Redesigning a minibinder against an acetyltransferase family protein

The target is an acetyltransferase family protein from Burkholderiales, and the sequence shown may be only one of its domains.

Target sequence: MHKKYHIRPALEADAAILCAAERRIAETPGRLVSHPDELKETAYAEKIRALADIGCYLVAEKDGVIVGHAVLEPVASRLSLAHVYTLGSMVVHSGADGQGAGSALMRALLQWAQQQPHIERIELRVREQNTAARRLYEKFGFVLEGRFDKRIKLADGSYLTDLMMAWFAPLPPASSTTPQRPA

The binder is a minibinder of 73 residues.

Starting binder sequence: SEYEAFEKAYRLAKDAIVNVKFARMMVQWAREEGDKEEEEYYTKELAKLLAELPGTLEEARRRGAKVGIKTPF

Predicted complex (target, then binder):
Amino acid sequence: MHKKYHIRPALEADAAILCAAERRIAETPGRLVSHPDELKETAYAEKIRALADIGCYLVAEKDGVIVGHAVLEPVASRLSLAHVYTLGSMVVHSGADGQGAGSALMRALLQWAQQQPHIERIELRVREQNTAARRLYEKFGFVLEGRFDKRIKLADGSYLTDLMMAWFAPLPPASSTTPQRPA
Amino acid sequence: SEYEAFEKAYRLAKDAIVNVKFARMMVQWAREEGDKEEEEYYTKELAKLLAELPGTLEEARRRGAKVGIKTPF
């Protein structure tokens, strides 16, 4: 019997679980930009609250357990950038062999984004060597736009390269059709 | 404090609204894709969320009245 991943909005009560999952990932140098002790549970709760009206903060659950999360948020408050969102976090929690959780999260995020008429572009950064994440993003239509050499400096003095990728919303229908609003 | 109780109730009300909107989207999307298992799952979630929503909104309104604040719902 296969159980599917189920996607829901994050709740402020999830903040401790989300923070702990990212702290664990951050213990591996270069997996996150932040060091583990830079990650504060209260910042996660604040972001969940802040994004309730303007973004999308989702968790993936399997058997009632959170196994992944993803965040889509405005890149900036400037009017000339109001059409641009960033995938600020895409995390599959440890213990899942779970290309399925990442796909389920991405699918739901893009479905949400396509229902927001003002969202025309989604950006992300991904470590060059993170082949699994790059394949996931390419599968969902993200394309490479840039390469940021020496973006992340590790404690041993070595560097990691980040790639910039972007997704573009489909164009709306021409004015010859009347838009229908779903209920 | 009464103010802290209001802030908690208000946040729960906003979360409930977000959850209803998301579940509606997932029902419609599952229907469009012909995914009957997902449609059934989110239809059940939506019904549960809608049953709980009026009480959640009323609690926020009740707490707001105690501290002199009107909710937008």
């Amino acid at each position: 019997m296969h159980k599917k991943y189920h996607i829901r909005p994050a709740l402020e009560a999830d903040a401790a679980i989300l923070c702990a999952a990212e702290r664990r990932i951050a213990e591996t140098p270069g997996r996150l930009v932040s060091h583990p002790d830079e990650l504060k549970e209260t910042a996660y709760a604040e972001k969940i609250r802040a994004l309730a009206d303007i973004g999308c903060y989702l968790v993936a659950e399997k058997d009632g357990v959170i196994v992944g999360h993803a965040v889509l948020e405005p890149v900036a408050s400037r009017l000339s950038l109001a059409h641009v969102y960033t995938l600020g976090s895409m995390v599959v929690h440890s213990g899942a062999d779970g290309q399925g959780a990442g796909s389920a999260l991405m699918r739901a995020l893009l479905q949400w984004a396509q229902q927001q008429p003002h969202i025309e572009r989604i950006e992300l950064r991904v470590r060059e060597q993170n082949t699994a994440a790059r394949r996931l993003y390419e599968k969902f239509g993200f394309v490479l736009e840039g390469r940021f050499d020496k973006r992340i400096k590790l404690a041993d003095g070595s560097y990691l390269t980040d790639l910039m990728m972007a997704w573009f919303a489909p164009l709306p229908p021409a004015s010859s059709t009347t838009p229908q609003r779903p209920a | 404090s009464e103010y802290e109780a209001f802030e908690k109730a208000y946040r729960l009300a906003k979360d409930a609204i977000v959850n209803v909107k998301f579940a509606r989207m997932m029902v419609q999307w599952a229907r469009e894709e012909g995914d009957k298992e997902e449609e059934e799952y989110y239809t059940k979630e939506l019904a549960k969320l809608l049953a709980e929503l009026p009480g959640t909104l009323e609690e926020a309104r009740r707490r707001g009245a105690k501290v002199g604040i009107k909710t937008p719902f």

Every structure and every shift in binding described below was computed, by a model that predicts the complex and judges its interface; nothing was measured.

Mutant 1. F22W/M25L changed two residues on the binder's helix 1. F22 lay against the target's I7, R8, P9 and L58, while M25 covered Q111, W112 and Q115. Here F22W/M25L was predicted to lower binding, and by a large margin, so the starting binder remained the working design. The model could not place the mutant with confidence, so its new contacts can't be read. Tryptophan is bulkier than phenylalanine and may have fitted poorly, but the pair doesn't show which change did the harm.

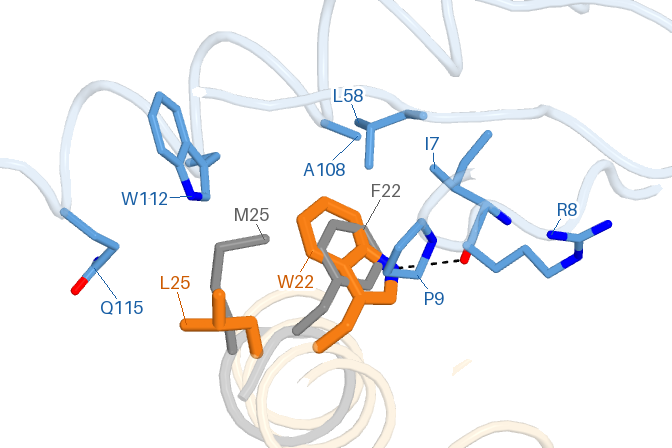
Close-up of F22W/M25L, with the old side chains in gray, the new ones in orange and target residues including I7, P9, L58 and W112 in blue. These views use one predicted model apiece and draw its polar contacts as dashes; the text goes by what most predictions agree on, which may be fewer bonds.

Mutant 2. E45V replaced a charged residue on the binder's helix 2 with a small hydrophobic one. E45 had no lasting contact with the target. The predicted effect of E45V was neutral for binding, and the working design was kept. V45 found no contact either, which probably explains the result. Elsewhere, the binder's W29 lost its hydrogen bond to the target's Q111, apparently at little cost.

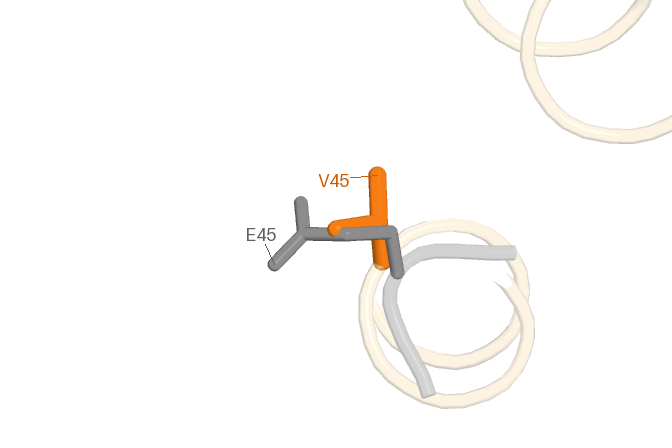
Close-up of E45V, where no target residue is close enough to be drawn.

Mutant 3. E38D shortened an acidic side chain on helix 2 of the binder. E38 rested against the target's K4. Binding of this binder to the target, given E38D, was predicted to stay about level, and the change was not carried forward. D38 formed a salt bridge with K4. Both residues are negatively charged and K4 is positive, so either one probably suits this spot.

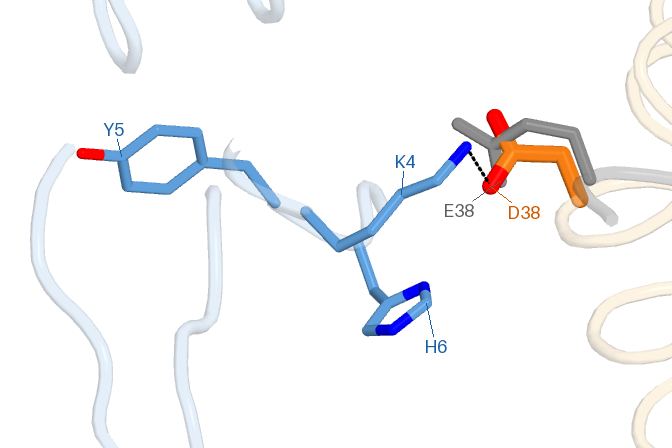
Close-up of E38D, with target residues K4, Y5 and H6 drawn.

Mutant 4. N19Q/E38M paired a change on helix 1 with one on helix 2. N19 made only slight contact with the target's P9 and L11, and E38 lay against K4. This binder was predicted to bind more weakly than the working design, which therefore stayed in place. Q19 gained a hydrogen bond to the backbone of P9 and sat more firmly on P9 and L11, whereas M38 lost K4. Methionine has no charge to offer a lysine, which may account for the drop, though the two changes were not separated.

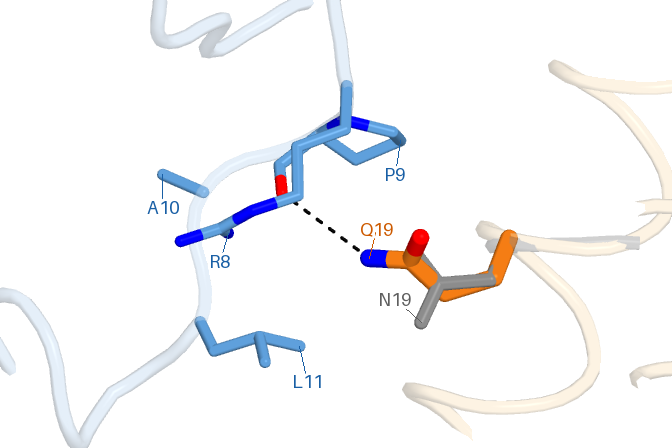
Close-up of N19Q, with target residues R8, P9, A10 and L11 drawn.

Mutant 5. Q28L/E37L put leucine at two polar positions, one on each of the binder's first two helices. Q28 had no steady contact with the target, and E37 only grazed K4. Q28L/E37L was predicted to weaken binding to the target, so the working design did not change. Neither leucine made a steady contact, and W29 lost its hydrogen bond to Q111. That same loss accompanied E45V without a clear penalty, so the contacts do not really explain this result.

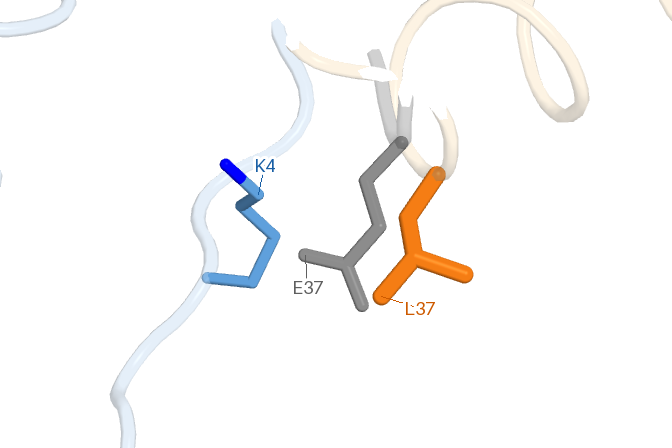
Close-up of E37L, with target residue K4 drawn.

Mutant 6. Y10L/Q28E changed two helix 1 residues, neither of which had a steady contact with the target. Here Y10L/Q28E was predicted to hold binding roughly steady, and the working design was retained. L10 still touched nothing on the target, while E28 came just within reach of Q115. With so little gained or lost at the interface, a level result is unsurprising.

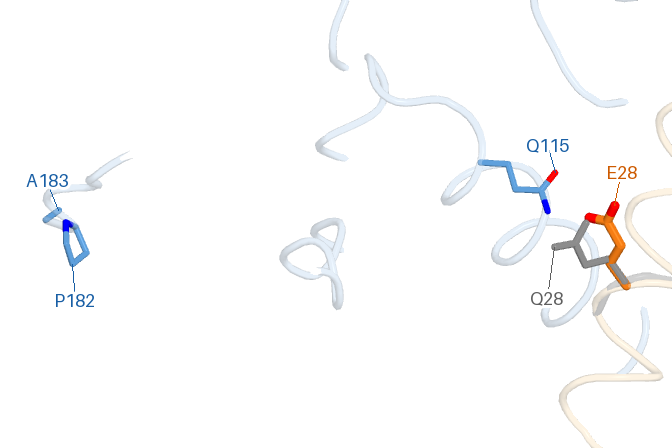
Close-up of Q28E, with target residues Q115, P182 and A183 drawn.

Mutant 7. K14S/E37R altered one residue on helix 1 and one on helix 2. K14 formed a salt bridge with the target's D53, and E37 made marginal contact with K4. The predicted effect was unfavorable for binding, and neither change was kept. S14 could only brush A52, and R37 only brushed K3. Serine carries no charge to pair with D53, and the loss of that salt bridge is a likely cause, although E37R, which brings positive charge near lysines, may have contributed.

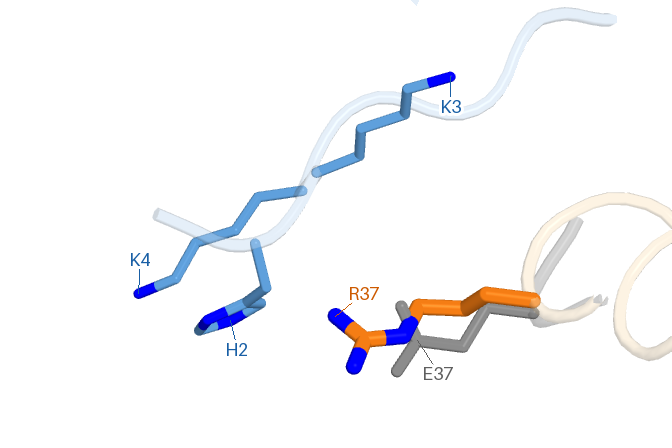
Close-up of E37R, with target residues H2, K3 and K4 drawn.

Mutant 8. W29L replaced a large aromatic residue on helix 1 of the binder with a smaller aliphatic one. W29 lay across the target's R107, A108 and Q111 and also hydrogen-bonded to Q111. Binding of this binder to the target, given W29L, was predicted to rise, so W29L became part of the working design. L29 kept its contacts with R107 and Q111, and the neighboring M26 now covered A108. The smaller side chain may have made room for M26, which would offset the lost hydrogen bond.

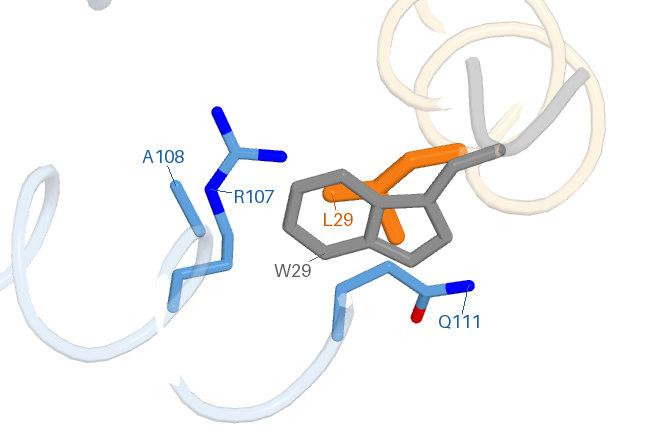
Close-up of W29L, with target residues R107, A108 and Q111 drawn.

Mutant 9. D15E/L53F was built on the design carrying W29L. D15, on helix 1, lay against the target's L11; L53, on helix 2, had no steady contact with the target. This binder was predicted to bind more strongly than the working design, and it took over that role with both changes. E15 kept L11 and added a hydrogen bond to the backbone of E12, despite sitting near that residue's like charge. Glutamate's extra length may have helped it reach. F53 still touched nothing on the target, so its share of the gain is unknown.

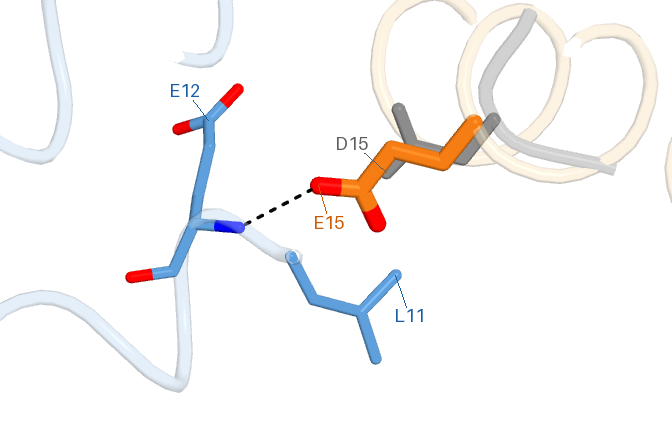
Close-up of D15E, with target residues L11 and E12 drawn.

Mutant 10. K14Y/L29E changed two contact residues on helix 1. K14 held its salt bridge with D53, and L29 lay on R107 and Q111. K14Y/L29E was predicted to weaken binding to the target severely, and the working design stood. Y14 packed against A52 and D53 and hydrogen-bonded to D53. E29 touched Q111 and hydrogen-bonded to Q115, but no longer covered R107. N19 gained P9, but F22 lost A108, and the binder's E33 and E38 both lost salt bridges with R107 that the working design had in the model. Those losses may explain much of the fall.

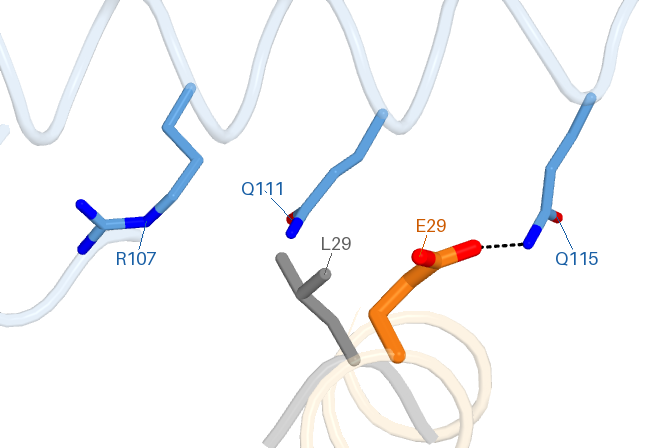
Close-up of L29E, with target residues R107, Q111 and Q115 drawn.

Mutant 11. M26Y/Y41A enlarged a helix 1 residue and cut back one on helix 2. M26 covered the target's A108, and Y41 lay on H6. Here M26Y/Y41A was predicted to lower binding greatly, so both changes were dropped. Y26 touched I7, R107 and A108 and hydrogen-bonded to R107. A41 reached nothing, though the neighboring Y42 picked up H6. The new contacts evidently did not make up for the changes, perhaps because tyrosine is too bulky at position 26, but the pair leaves this open.

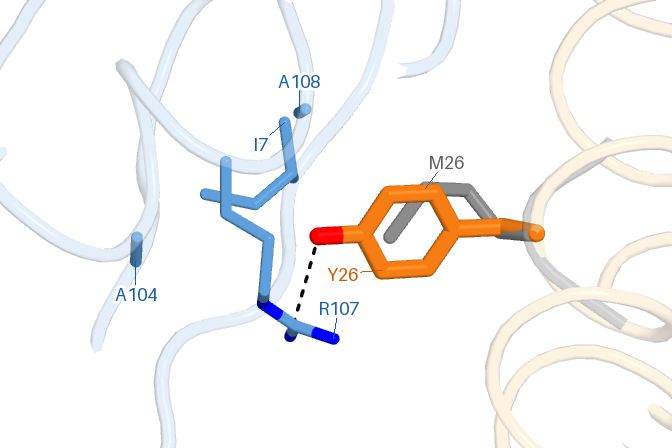
Close-up of M26Y, with target residues I7, A104, R107 and A108 drawn.

Mutant 12. E33I/D35G removed two acidic residues, one near the end of helix 1 and one in the loop that follows. E33 formed a salt bridge with R107, and D35 formed one with K4. The predicted effect was strongly unfavorable for binding, leaving the working design as it was. I33 and G35 had no steady contact with the target, E38 lost its own salt bridge with R107, and F22 lost A108. Removing two negative charges that faced positive residues is the likely cause.

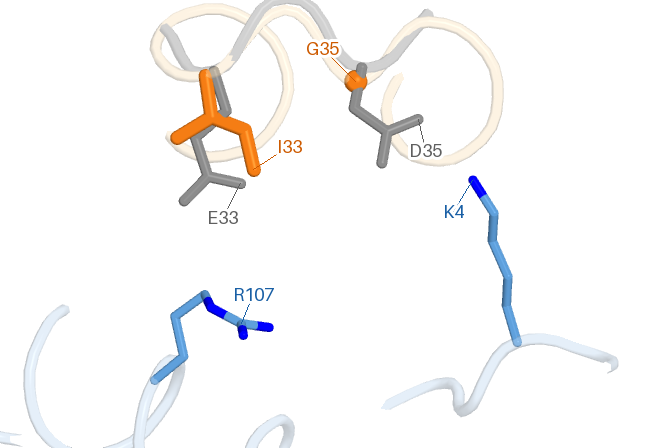
Close-up of E33I/D35G, with target residues K4 and R107 drawn.

Mutant 13. V18W/M26I changed two hydrophobic residues on helix 1. V18 sat against the target's P9 and A52, and M26 against A108. Binding of this binder to the target, given V18W/M26I, was predicted to drop sharply, and the working design was kept. The mutant had no reliable modelled pose, so no new contacts can be described. Tryptophan is far larger than valine and may have clashed there, but M26I cannot be ruled out.

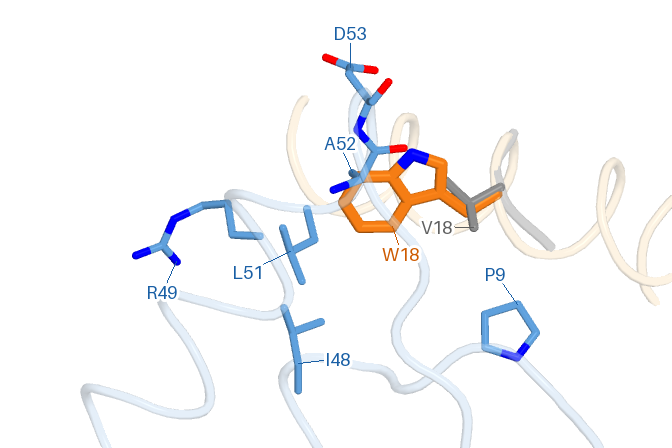
Close-up of V18W, with the mutant laid onto the earlier design's pose and target residues P9, I48, R49, L51, A52 and D53 drawn.

Mutant 14. K14Y/L29M again replaced the lysine that paired with D53, this time alongside methionine in place of the leucine on R107 and Q111. This binder was predicted to bind more weakly than the working design, which was left unaltered. Y14 lay on A52 and D53 with a hydrogen bond to D53, M29 kept both of leucine's contacts, and F22 lost A108. Tyrosine's lack of positive charge beside D53 may be the weakness. The fall was smaller than with K14Y/L29E, so methionine appears to suit position 29 better than glutamate.

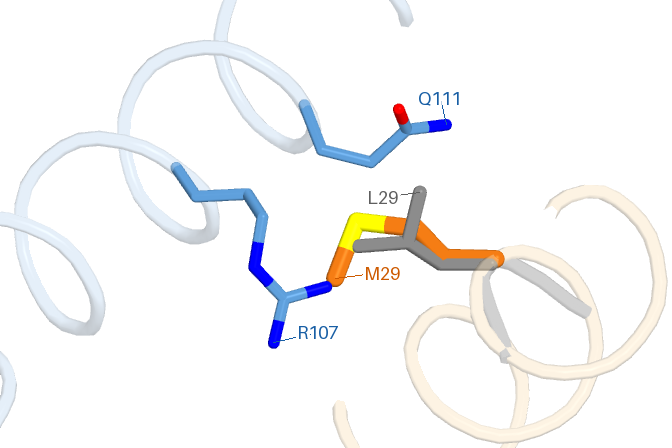
Close-up of L29M, with target residues R107 and Q111 drawn.

Mutant 15. E15Y/L29Y placed tyrosine at two helix 1 positions. E15 touched L11 and hydrogen-bonded to the backbone of E12, while L29 covered R107 and Q111. E15Y/L29Y was predicted to weaken binding to the target, and the working design carried on unchanged. Y15 hydrogen-bonded to E12 and lay on E12 and A52; Y29 kept R107 and Q111. However, V18 lost A52, and E33 and E38 lost their salt bridges with R107. Those lost charge pairs may explain the result, whichever tyrosine disturbed them.

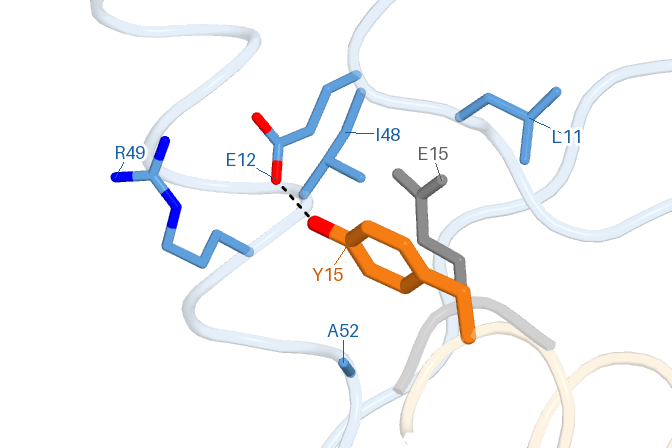
Close-up of E15Y, with target residues L11, E12, I48, R49 and A52 drawn.

Mutant 16. R11S shortened a charged residue on helix 1. R11 formed a salt bridge with the target's E12 and lay against R49, whose like charge was close by. Here R11S was predicted to keep binding about steady, and the change was not adopted. S11 hydrogen-bonded to E12, and N19 gained P9. Losing the salt bridge may have been balanced by relief from the repulsion at R49.

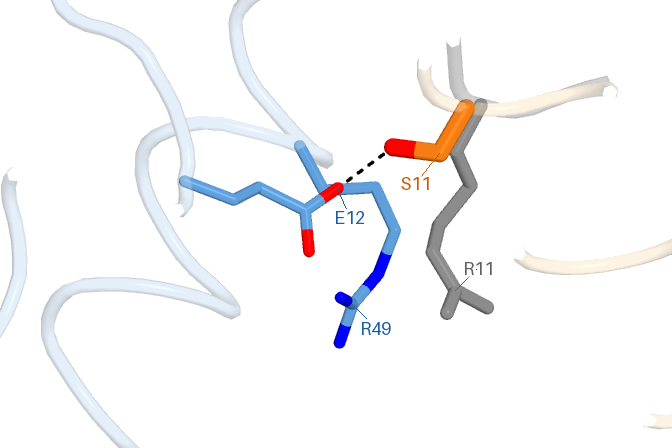
Close-up of R11S, with target residues E12 and R49 drawn.

Mutant 17. E52K reversed a charge on helix 2, at a position with no steady contact with the target. The predicted effect was close to neutral for binding, and the working design was retained. K52 made no contact either, while N19 gained P9. The position probably lies too far from the target for its charge to matter much.

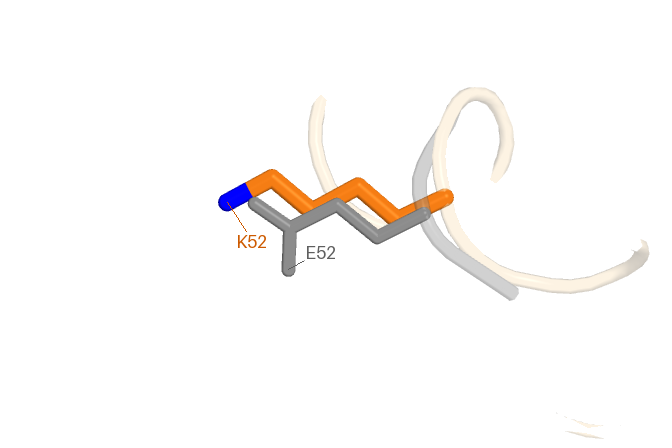
Close-up of E52K, where no target residue is close enough to be drawn.

Mutant 18. E37D shortened an acidic residue on helix 2 that only grazed the target's K4. Binding of this binder to the target, given E37D, was predicted to stay about level, so the working design again stood. D37 lost even that slight touch, which was probably worth little to begin with.

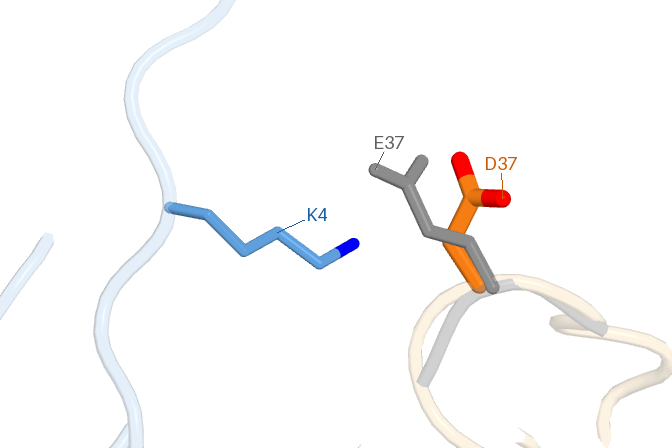
Close-up of E37D, with target residue K4 drawn.

The best design overall was therefore the one carrying W29L, D15E and L53F, predicted to bind far better than the starting binder.

Final binder sequence: SEYEAFEKAYRLAKEAIVNVKFARMMVQLAREEGDKEEEEYYTKELAKLLAEFPGTLEEARRRGAKVGIKTPF

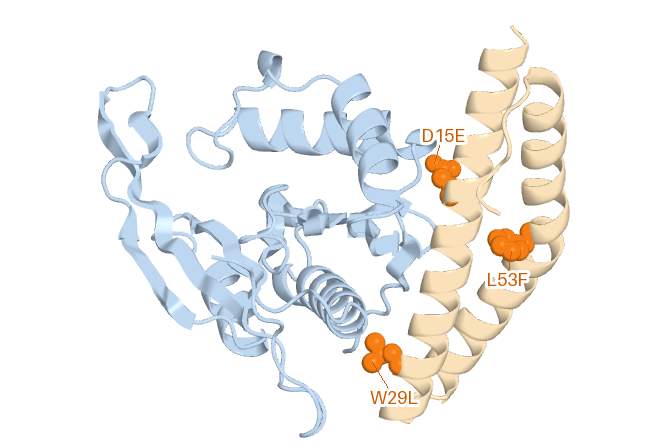
The whole final complex, with the target in pale blue, the binder in pale orange and the side chains that differ from the start as orange spheres.

What the predictions favor for this target is a helix 1 with a hydrophobic stripe flanked by well-placed charges. In the stripe, V18 meets P9 and A52, F22 meets I7, R8, P9, L58 and A108, M25 meets Q111, W112 and Q115, and M26 meets A108. Medium-sized side chains are the safer choice: the mutants with tryptophan at 18 or 22, or tyrosine at 26, all fell far, though each carried a second change. At position 29, leucine was favored over tryptophan, and glutamate looked worse than methionine.

Around the stripe, charge should oppose charge. Lysine at 14 suits D53; every mutant without it fell, always with a partner change. Acidic residues at 33, 35 and 38 suit R107 and K4, and losing 33 and 35 together was costly. Aspartate served as well as glutamate at 38 when tested in the starting binder. Glutamate at 15 can reach the backbone of E12, though its benefit was never separated from that of L53F. On helix 2, Y41 and Y42 reach H6 and I7, and only Y41 was tested, in a pair.

Positions 11, 45 and 52 tolerated the single changes tried, as did 37 when it stayed acidic, so they offer room for other needs. The things to avoid are oversized side chains in the stripe, and the loss of charges that face K4, D53 or R107.